# Reading a nanobody interface, one mutant at a time

The target here is an ATP-binding protein of an ABC transporter, the kind of subunit that uses ATP to power transport across a membrane. The binder is a nanobody, a single antibody domain that touches its target mainly through three loops, CDR1, CDR2 and CDR3. Every structure and every binding outcome below is computed by a predictive model; none has been measured in the lab.

Target sequence: MIQTLKTDGGVKMGEMLKVKNLHVSVEGRKVLEDINFSMDYGEIAVLFGPNGAGKTTFIMTLMGFPKYKIEKGKIIFKGVDVTHMDVSERAKLGMGISFQRPPVVRGVSLKKLLNIVGNGIKEEEILQYAEKLNLISHLDRDVNDGFSGGEVKRAELLQLLMQKPELVFIDEPESGVDLENIVLIGEITNQLLGRGQRIKDPKKSAIIITHTGYILDYINADKGYILLNGKLQCRGNPRDILSEIKKNGYRRCFTCQ

Starting nanobody: QVQLVESGGGLVQAGGSLRLSCAASGRTFSVNYMGWFRQAPGKERESVAAIDVRDGDTHYADSVKGRFTISRDNSKNTVYLQMNSLKPEDTAVYYCAAIIIYRYIASYVYYYWGQGTQVTVSS

In silico complex, binder last:
């Protein structure tokens, strides 16, 4: 490419996220080794792998949680080196996360938390989304206190809808959720990612962790990856990777470069 | 890091009043919410009252609503719990908490706790 002129915004931005030679330890134990990963703006990636492979460690490290120590490597997000930024700084740039096991937040109502994360969002909008997610009766309760698994997942999505992140990390959205709720979760996740019925919304990016792949019936992912023994082993079509895992397990390495 | 120091506990007769104070120091700029929790012997710690440090919005447990008032002096990084019409059931160790809710990260919450101050309400 000849040197780019930025005259009218016609130049498509390249990589939204670039991870270079990332090594991560947790409480002194090495978990991730030499991770190289990239994704474009508007891309949805799926991360497969057995339990203990480091999938949660990967997204938690990208989010900047201090428990996940970066021993080597770099993380570039939206052209900015975020490797040493804290969680709050990365979130301000547009990162968001849905936890696999989000905590109970005692002393803080769900409605108050939504107001805080939504930067003063109007109560009408909170009620509108809460109604769609069947969470109206939970708004005055402490966050996640006594919530069922499905209610916890829906409350996480509600918080993300208020945050409006550009890159979302989602850990096993289908885990512990019955069939009725998974359809709703898929619908709302698509809306969060700019793939709802309002097709004019900008497409957002995501990294989704799944064991079963069941969420893929509801969310169109662009690329799949296998994380095995702390290393990123393969890249390819998400459905092809899932099919191969179901047939052969993780023993077979995909060649995807 | 945030440090919290409670004061104002003590022994009081039923129907009486008491005012707790909690002074916050350290990296208080990131604190979103401050509150009071209590723990009676053999019971789990429960929330009592909380205040959003930016806009002053408050939240109360049903058992204390109408009797307790939380307030904050922003110039001193101090929150107060005015406890009126005290009952023997209010007897507990009262803990101040500073709560950091990262505005852009749902459900990521970090608590700083004080050492606690004893409140004893005699019948």
């Amino acid at each position: 490419m000849i040197q780019t002129l930025k005259t009218d915004g016609g130049v498509k931005m390249g990589e939204m996220l670039k991870v270079k030679n990332l090594h991560v330890s947790v409480e002194g134990r090495k978990v991730l080794e030499d991770i190289n990963f990239s994704m474009d703006y508007g891309e949805i990636a799926v991360l497969f792998g057995p339990n203990g492979a480091g999938k949660t460690t990967f997204i938690m490290t990208l989010m900047g949680f201090p428990k996940y120590k970066i021993e080597k490597g770099k993380i570039i997000f939206k052209g900015v080196d975020v490797t040493h930024m804290d969680v709050s700084e990365r979130a301000k740039l547009g990162m968001g996360i849905s936890f696999q096991r989000p905590p109970v937040v005692r002393g803080v109502s769900l409605k108050k938390l939504l107001n805080i994360v939504g930067n003063g969002i109007k109560e009408e909008e909170i009620l509108q989304y809460a109604e769609k997610l069947n969470l109206i009766s939970h708004l005055d309760r402490d966050v996640n206190d006594g919530f069922s698994g499905g209610e916890v997942k829906r409350a996480e999505l509600l918080q993300l809808l208020m945050q409006k992140p550009e890159l979302v990390f989602i850990d096993e959205p289908e885990s512990g959720v019955d069939l009725e709720n998974i359809v709703l979760i898929g619908e709302i996740t698509n809306q969060l990612l700019g793939r709802g019925q309002r097709i004019k919304d900008p497409k957002k990016s995501a990294i989704i962790i799944t064991h079963t792949g069941y969420i893929l019936d509801y969310i169109n992912a662009d690329k799949g990856y296998i994380l095995l023994n702390g290393k990123l082993q393969c890249r390819g079509n998400p459905r092809d990777i899932l099919s191969e895992i179901k047939k052969n397990g993780y023993r077979r390495c995909f060649t995807c470069q | 890091q945030v440090q919290l120091v409670e004061s104002g506990g003590g022994l009081v007769q039923a129907g009486g009043s008491l005012r707790l104070s909690c002074a916050a120091s350290g990296r208080t700029f990131s604190v979103n919410y401050m509150g009071w929790f209590r723990q009676a012997p053999g019971k789990e710690r429960e929330s009592v009252a909380a205040i959003d440090v930016r806009d002053g919005d408050t939240h109360y447990a049903d058992s204390v609503k109408g009797r307790f008032t939380i307030s904050r002096d922003n110039s001193k990084n101090t929150v107060y719990l005015q406890m009126n019409s005290l009952k023997p059931e209010d007897t507990a160790v009262y803990y101040c908490a500073a709560i950091i809710i990262y505005r852009y990260i749902a459900s990521y919450v970090y608590y700083y706790w004080g050492q606690g101050t004893q409140v004893t309400v005699s019948s």

Residues are numbered sequentially along each chain, not by an antibody scheme.

In the starting model, the binder's CDR2 brings three acids, D52, D55 and D57, to one target lysine, K112. Its CDR1 contributes Y33, which sits on the target's V108 and K112. The long CDR3 does most of the rest. I99 and I101 cover a greasy patch around V108, L113 and I116, while Y104 and I105 lie along A91 and its neighbors. S107 hydrogen-bonds to E156 and Q159, and Y111 reaches the backbone of R106. This design is the first baseline. Each mutant is compared with the baseline of the moment and replaces it only if predicted to bind better.

## 1. The tyrosine near R106

Suppose someone swapped in glutamate for tyrosine, Y to E at position 111 in CDR3. Would that be an upgrade for binding? No, a downgrade is predicted, and the baseline stays. In the baseline, the side chain of Y111 hydrogen-bonds to the backbone of the target's R106. The model doesn't settle on a placement for E111, so its contacts can't be read. A likely reason for the loss is that the tyrosine's hydroxyl is gone, and the acid doesn't make up for it.

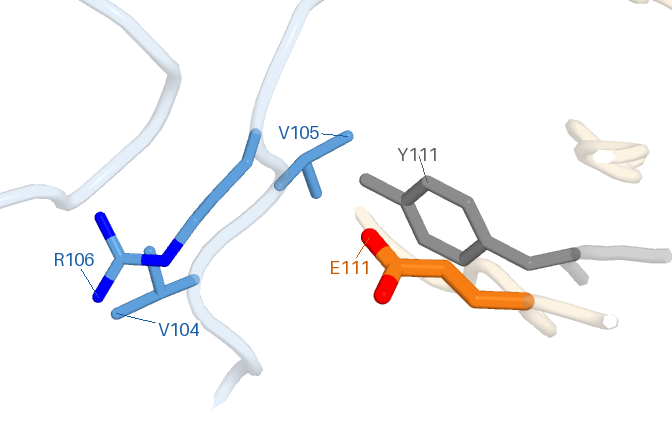
Y to E at position 111, with the old side chain in gray, the new one in orange and the target's V104, V105 and R106 in blue. Here and below, any dashes link polar atoms that lie close in one sampled model; the description keeps to bonds found in a majority of the models.

## 2. Four substitutions across two loops

Would D to S at position 55, Y to K at 104, S to Y at 107 and Y to Q at 108 together hurt how this binder sticks to the target? Yes, the mutant is predicted to bind worse, and the baseline is kept. The old residues all have work to do: D55 pairs with K112, Y104 lies on A91 and K92, S107 hydrogen-bonds to E156 and Q159, and Y108 covers F65 and V87. None of the replacements has a reliable modelled position. One plausible problem is K104, which puts a positive charge where the baseline has a tyrosine against K92. With four changes at once, though, the blame can't be assigned.

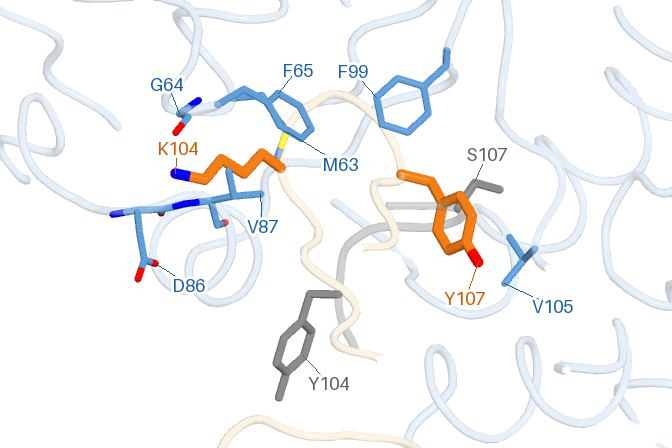
S to Y at position 107 and Y to K at position 104, laid onto the earlier pose near the target's M63, F65, V87 and F99.

## 3. Two large aromatics

If the mutant with D to W at position 57 and S to Y at position 107 were made, would it lose its grip on the target? No, its grip is predicted to tighten, and both substitutions carry forward. In CDR2, D57 gives up a salt bridge with K112, and W57 rests against the same lysine instead. In CDR3, S107 had touched F99 and hydrogen-bonded to E156 and Q159. Y107 keeps the bond to E156 and spreads over F99, P102, P103, V105, L113 and V143. The extra nonpolar contact from the larger side chain probably helps. Y107 was also in the previous, weaker mutant, so its value may depend on what surrounds it.

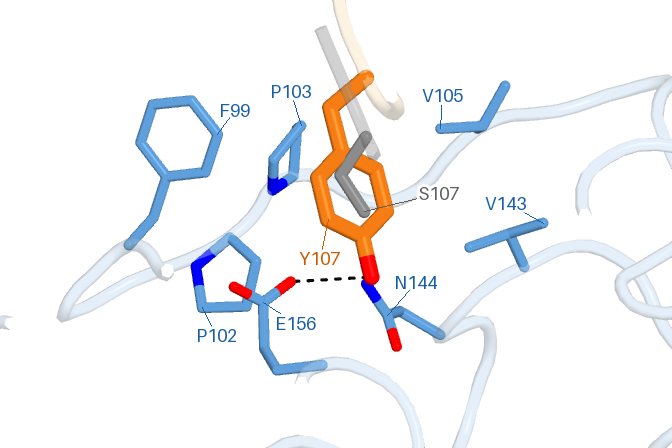
S to Y at position 107, beside the target's F99, P102, P103, V105 and E156.

## 4. A lysine in CDR1

Would the mutant with Y to K at position 33 bind the target less well than the baseline? Yes, far less well by prediction, so Y33 remains. This CDR1 tyrosine lies against the target's G107, V108 and K112. K33 has no dependable modelled position, but the chemistry suggests a reason: a second positive charge beside K112 should be repelled, and a charged group is a poor match for V108.

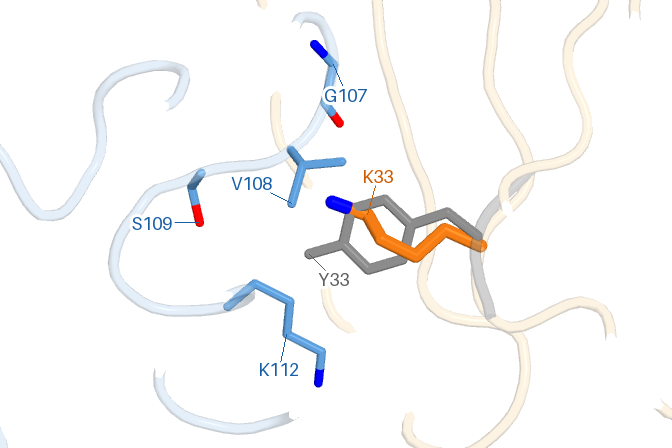
Y to K at position 33, laid onto the earlier pose near the target's G107, V108, S109 and K112.

## 5. Threonine at 54, leucine at 104

Does pairing R to T at position 54 with Y to L at position 104 reduce the binder's predicted affinity for the target? Yes, by a large margin, and the baseline is unchanged. In CDR2, R54 makes only marginal contact with I116. In CDR3, Y104 covers A91 and K92, and its backbone hydrogen-bonds to Q163. Neither new residue is placed with confidence. Losing the broad aromatic side chain at 104 is the more obvious suspect, but the pair was not separated.

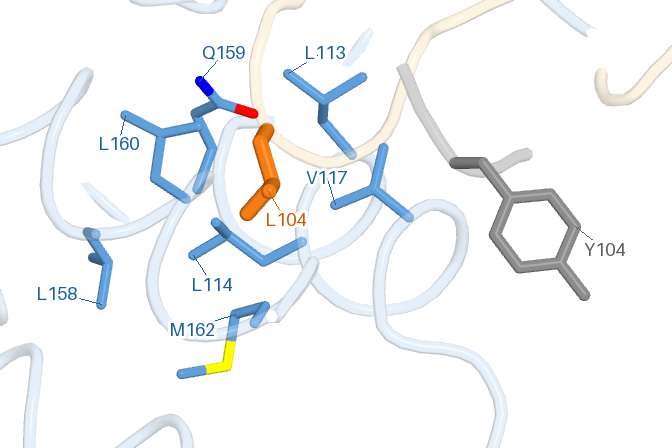
Y to L at position 104, laid onto the earlier pose near the target's L113, V117, Q159 and M162.

## 6. An isoleucine in CDR1

Suppose someone swapped in isoleucine for tyrosine, Y to I at position 33. Would that be an upgrade for binding? Yes, and a large one by prediction, so I33 joins the baseline. The tyrosine had touched G107, V108 and K112; the isoleucine keeps only V108. Elsewhere, the binder's I101 regains L113, while Y107 loses V105 and its hydrogen bond to E156. The contact list gets no richer, so it doesn't account for the size of the gain. A compact, greasy side chain does at least suit V108.

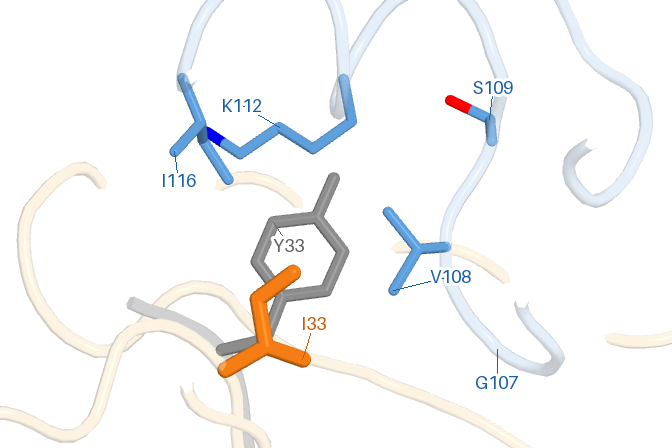
Y to I at position 33, beside the target's G107, V108, K112 and I116.

## 7. Removing one acid

Would D to G at position 55 hurt how this binder sticks to the target? Probably not: the model expects about the same binding, and the baseline keeps D55. This CDR2 aspartate forms a salt bridge with K112, while glycine has no side chain to replace it and makes no lasting contact. Y107 recovers its hydrogen bond to E156 in this mutant. The near tie suggests that the D55 salt bridge contributes little overall, perhaps because D52 offers K112 another negative partner.

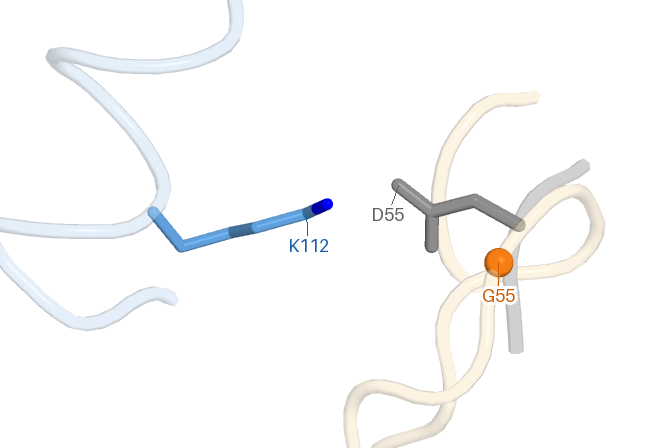
D to G at position 55, facing the target's K112.

## 8. Alanine at 55, phenylalanine at 111

If the mutant with D to A at position 55 and Y to F at position 111 were made, would it lose its grip on the target? Yes, its grip is predicted to loosen greatly, and neither substitution is kept. D55 again gives up its salt bridge with K112, and Y111 its side-chain hydrogen bond to the backbone of R106. The model is unsure where either new residue goes. Phenylalanine keeps the ring but lacks the hydroxyl, so it can't make that bond. Since glycine at 55 cost little, position 111 draws suspicion, though this pair doesn't prove it.

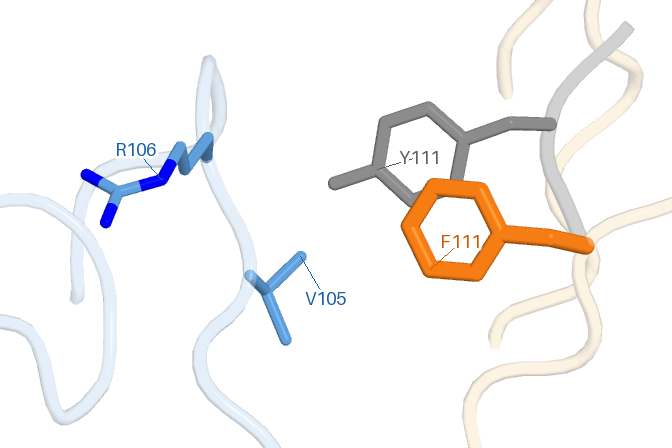
Y to F at position 111, near the target's V105 and R106.

## 9. Tyrosine at 55, arginine at 102

Would the mutant with D to Y at position 55 and Y to R at position 102 bind the target less well than the baseline? No, it is predicted to bind better, and both residues are carried forward. Y55 replaces the salt bridge with only light contact to K112, N115 and G120. In CDR3, Y102 had rested on S88, and R102 finds no stable partner. The visible gain is next door, where W57 now reaches K111, N115 and E123 as well as K112. That broader tryptophan contact may explain the improvement, even though some CDR3 contacts to L113 and Q159 disappear.

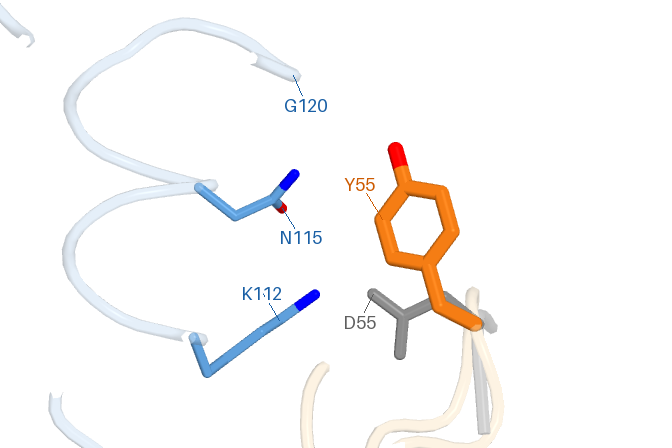
D to Y at position 55, near the target's K112, N115 and G120.

## 10. Four contact residues at once

Does combining W to H at position 57, Y to N at 104, Y to V at 107 and V to W at 109 reduce the binder's predicted affinity? Yes, severely, and the baseline stands. W57 spans K111, K112, N115 and E123; Y104 covers A91; Y107 lies on F99, P102 and P103; V109 touches V105. The new side chains can't be placed reliably. Three of the four changes shrink an aromatic that was in contact, so lost surface is a reasonable explanation, with no single culprit.

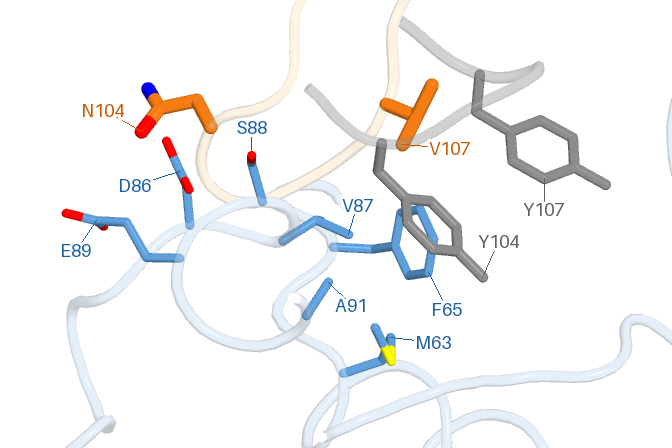
Y to V at position 107 and Y to N at position 104, laid onto the earlier pose near the target's M63, V87, S88 and A91.

## 11. Trading aromatics for charge and flexibility

Suppose someone swapped in Y to R at position 55, W to E at 57, I to T at 105 and Y to M at 107. Would that be an upgrade for binding? No, a steep downgrade is predicted, and the baseline remains. E57 does form a salt bridge with K112, but it gives up the tryptophan's contacts with K111, N115 and E123. R55 brings a like charge close to K112. T105 makes only faint contact with V87 and A91, and M107 keeps F99 and P103 but drops P102. The new salt bridge evidently doesn't compensate for the package as a whole.

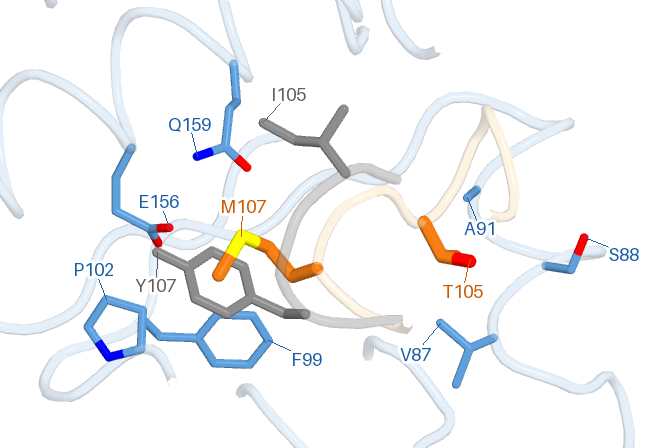
Y to M at position 107 and I to T at position 105, near the target's V87, A91, F99 and P102.

## 12. A histidine among the prolines

Would Y to H at position 107 hurt how this binder sticks to the target? Yes, it's predicted to weaken binding, and Y107 stays. Oddly, the histidine keeps the tyrosine's contacts with F99, P102 and P103, and adds contact and a hydrogen bond with E156. The contacts therefore don't explain the drop. They do show that a longer contact list need not mean stronger predicted binding.

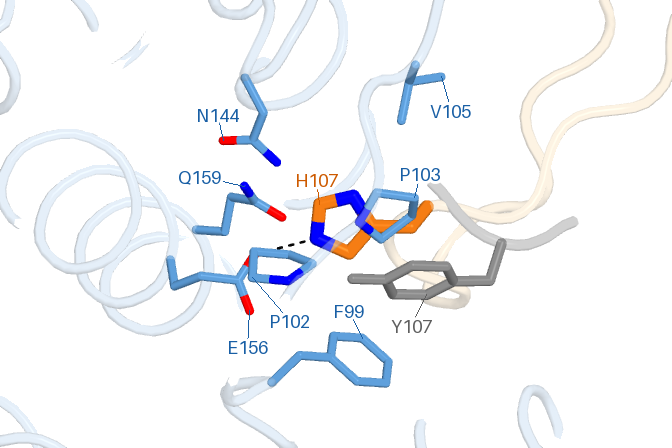
Y to H at position 107, beside the target's F99, P102, P103 and E156.

## 13. Methionine for tryptophan

If the mutant with R to Q at position 54 and W to M at position 57 were made, would it lose its grip on the target? Yes, its grip is expected to loosen greatly, and the baseline is unchanged. Neither R54 nor Q54 holds a steady contact. W57, by contrast, touches K111, K112, N115 and E123, while M57 keeps only K111. The smaller, non-aromatic side chain is the likelier cause, although the two substitutions weren't tested apart.

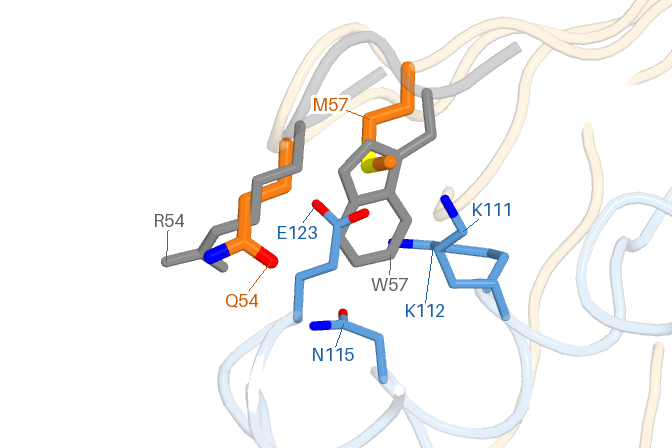
W to M at position 57 and R to Q at position 54, near the target's K111, K112, N115 and E123.

## 14. Two tyrosines made greasier

Would the mutant with Y to L at position 104 and Y to F at position 108 bind the target less well than the baseline? No, about as well by prediction, so neither substitution is adopted. L104 trades contact with A91 for a faint touch on V117, while F108 sits more firmly on F65 than Y108 did. The nonpolar character of both replacements may be enough here. Leucine at 104 also appeared in a much weaker mutant alongside T54, so its effect seems to depend on context.

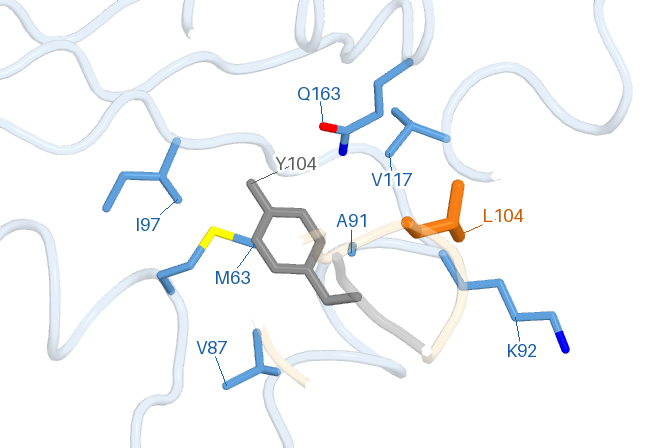
Y to L at position 104, near the target's V87, A91, K92 and V117.

## 15. Four scattered substitutions

Does combining F to S at position 29, I to L at 101, R to P at 103 and Y to D at 110 reduce the binder's predicted affinity? No, it raises it, and all four substitutions enter the baseline. Positions 29 and 110 have no steady target contact before or after. L101 stays on V108 and I116 and adds K112, while P103 swaps a faint touch on S88 for faint ones on I116 and N119. The unedited Y104 gains hydrogen bonds to I116 and N119. Those new bonds may help, but which substitution brings them about is unknown.

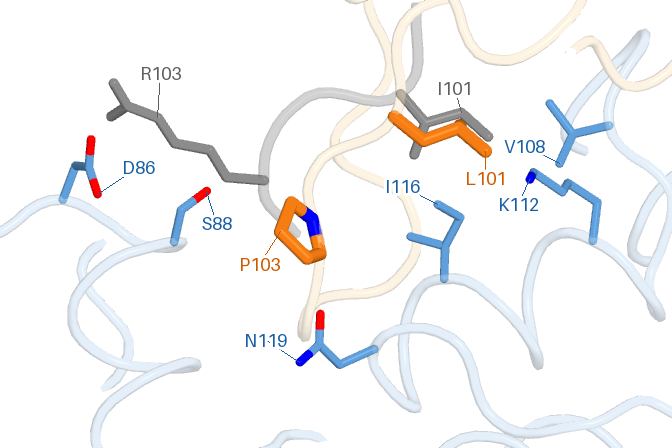
I to L at position 101 and R to P at position 103, near the target's S88, V108, K112, I116 and N119.

## The final design

The last mutant is the overall best, predicted to bind far better than the starting design.

Final nanobody: QVQLVESGGGLVQAGGSLRLSCAASGRTSSVNIMGWFRQAPGKERESVAAIDVRYGWTHYADSVKGRFTISRDNSKNTVYLQMNSLKPEDTAVYYCAAIILRPYIAYYVDYYWGQGTQVTVSS

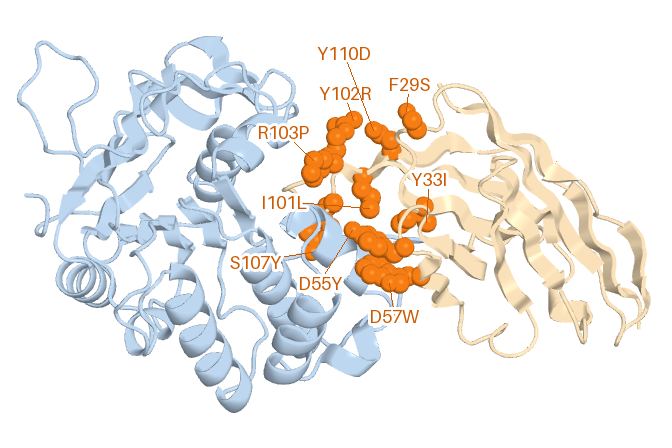
The whole final complex, with the target in pale blue, the binder in pale orange and the side chains that differ from the start as orange spheres.

## What this target wants from a binder

The predictions favor a compact, greasy residue at binder position 33, over the target's V108. Isoleucine there brings a large gain on its own, and lysine a large loss. Positive charge near K112 is best avoided.

In CDR2, they favor a broad aromatic at 57. Tryptophan arrives in a better mutant, and every mutant that replaces it with histidine, glutamate or methionine fares far worse, though always with other changes present. Position 55 is more forgiving: its acid can go at little cost, while D52 still pairs with K112 in the final model.

In CDR3, tyrosine looks best at 107, against F99, P102 and P103. Histidine alone weakens binding there, despite good contacts. Tyrosine also suits 111, where losing its hydroxyl goes with weaker binding in both mutants tested. Position 101 wants a greasy side chain over V108 and I116, and both isoleucine and leucine serve. Position 104 is less settled: tyrosine is the safe choice, leucine works in one setting and not in another, and lysine and asparagine appear only in weaker mutants.

Above all, the predictions favor keeping broad, well-placed side chains over swapping them for an extra charge or a single new hydrogen bond.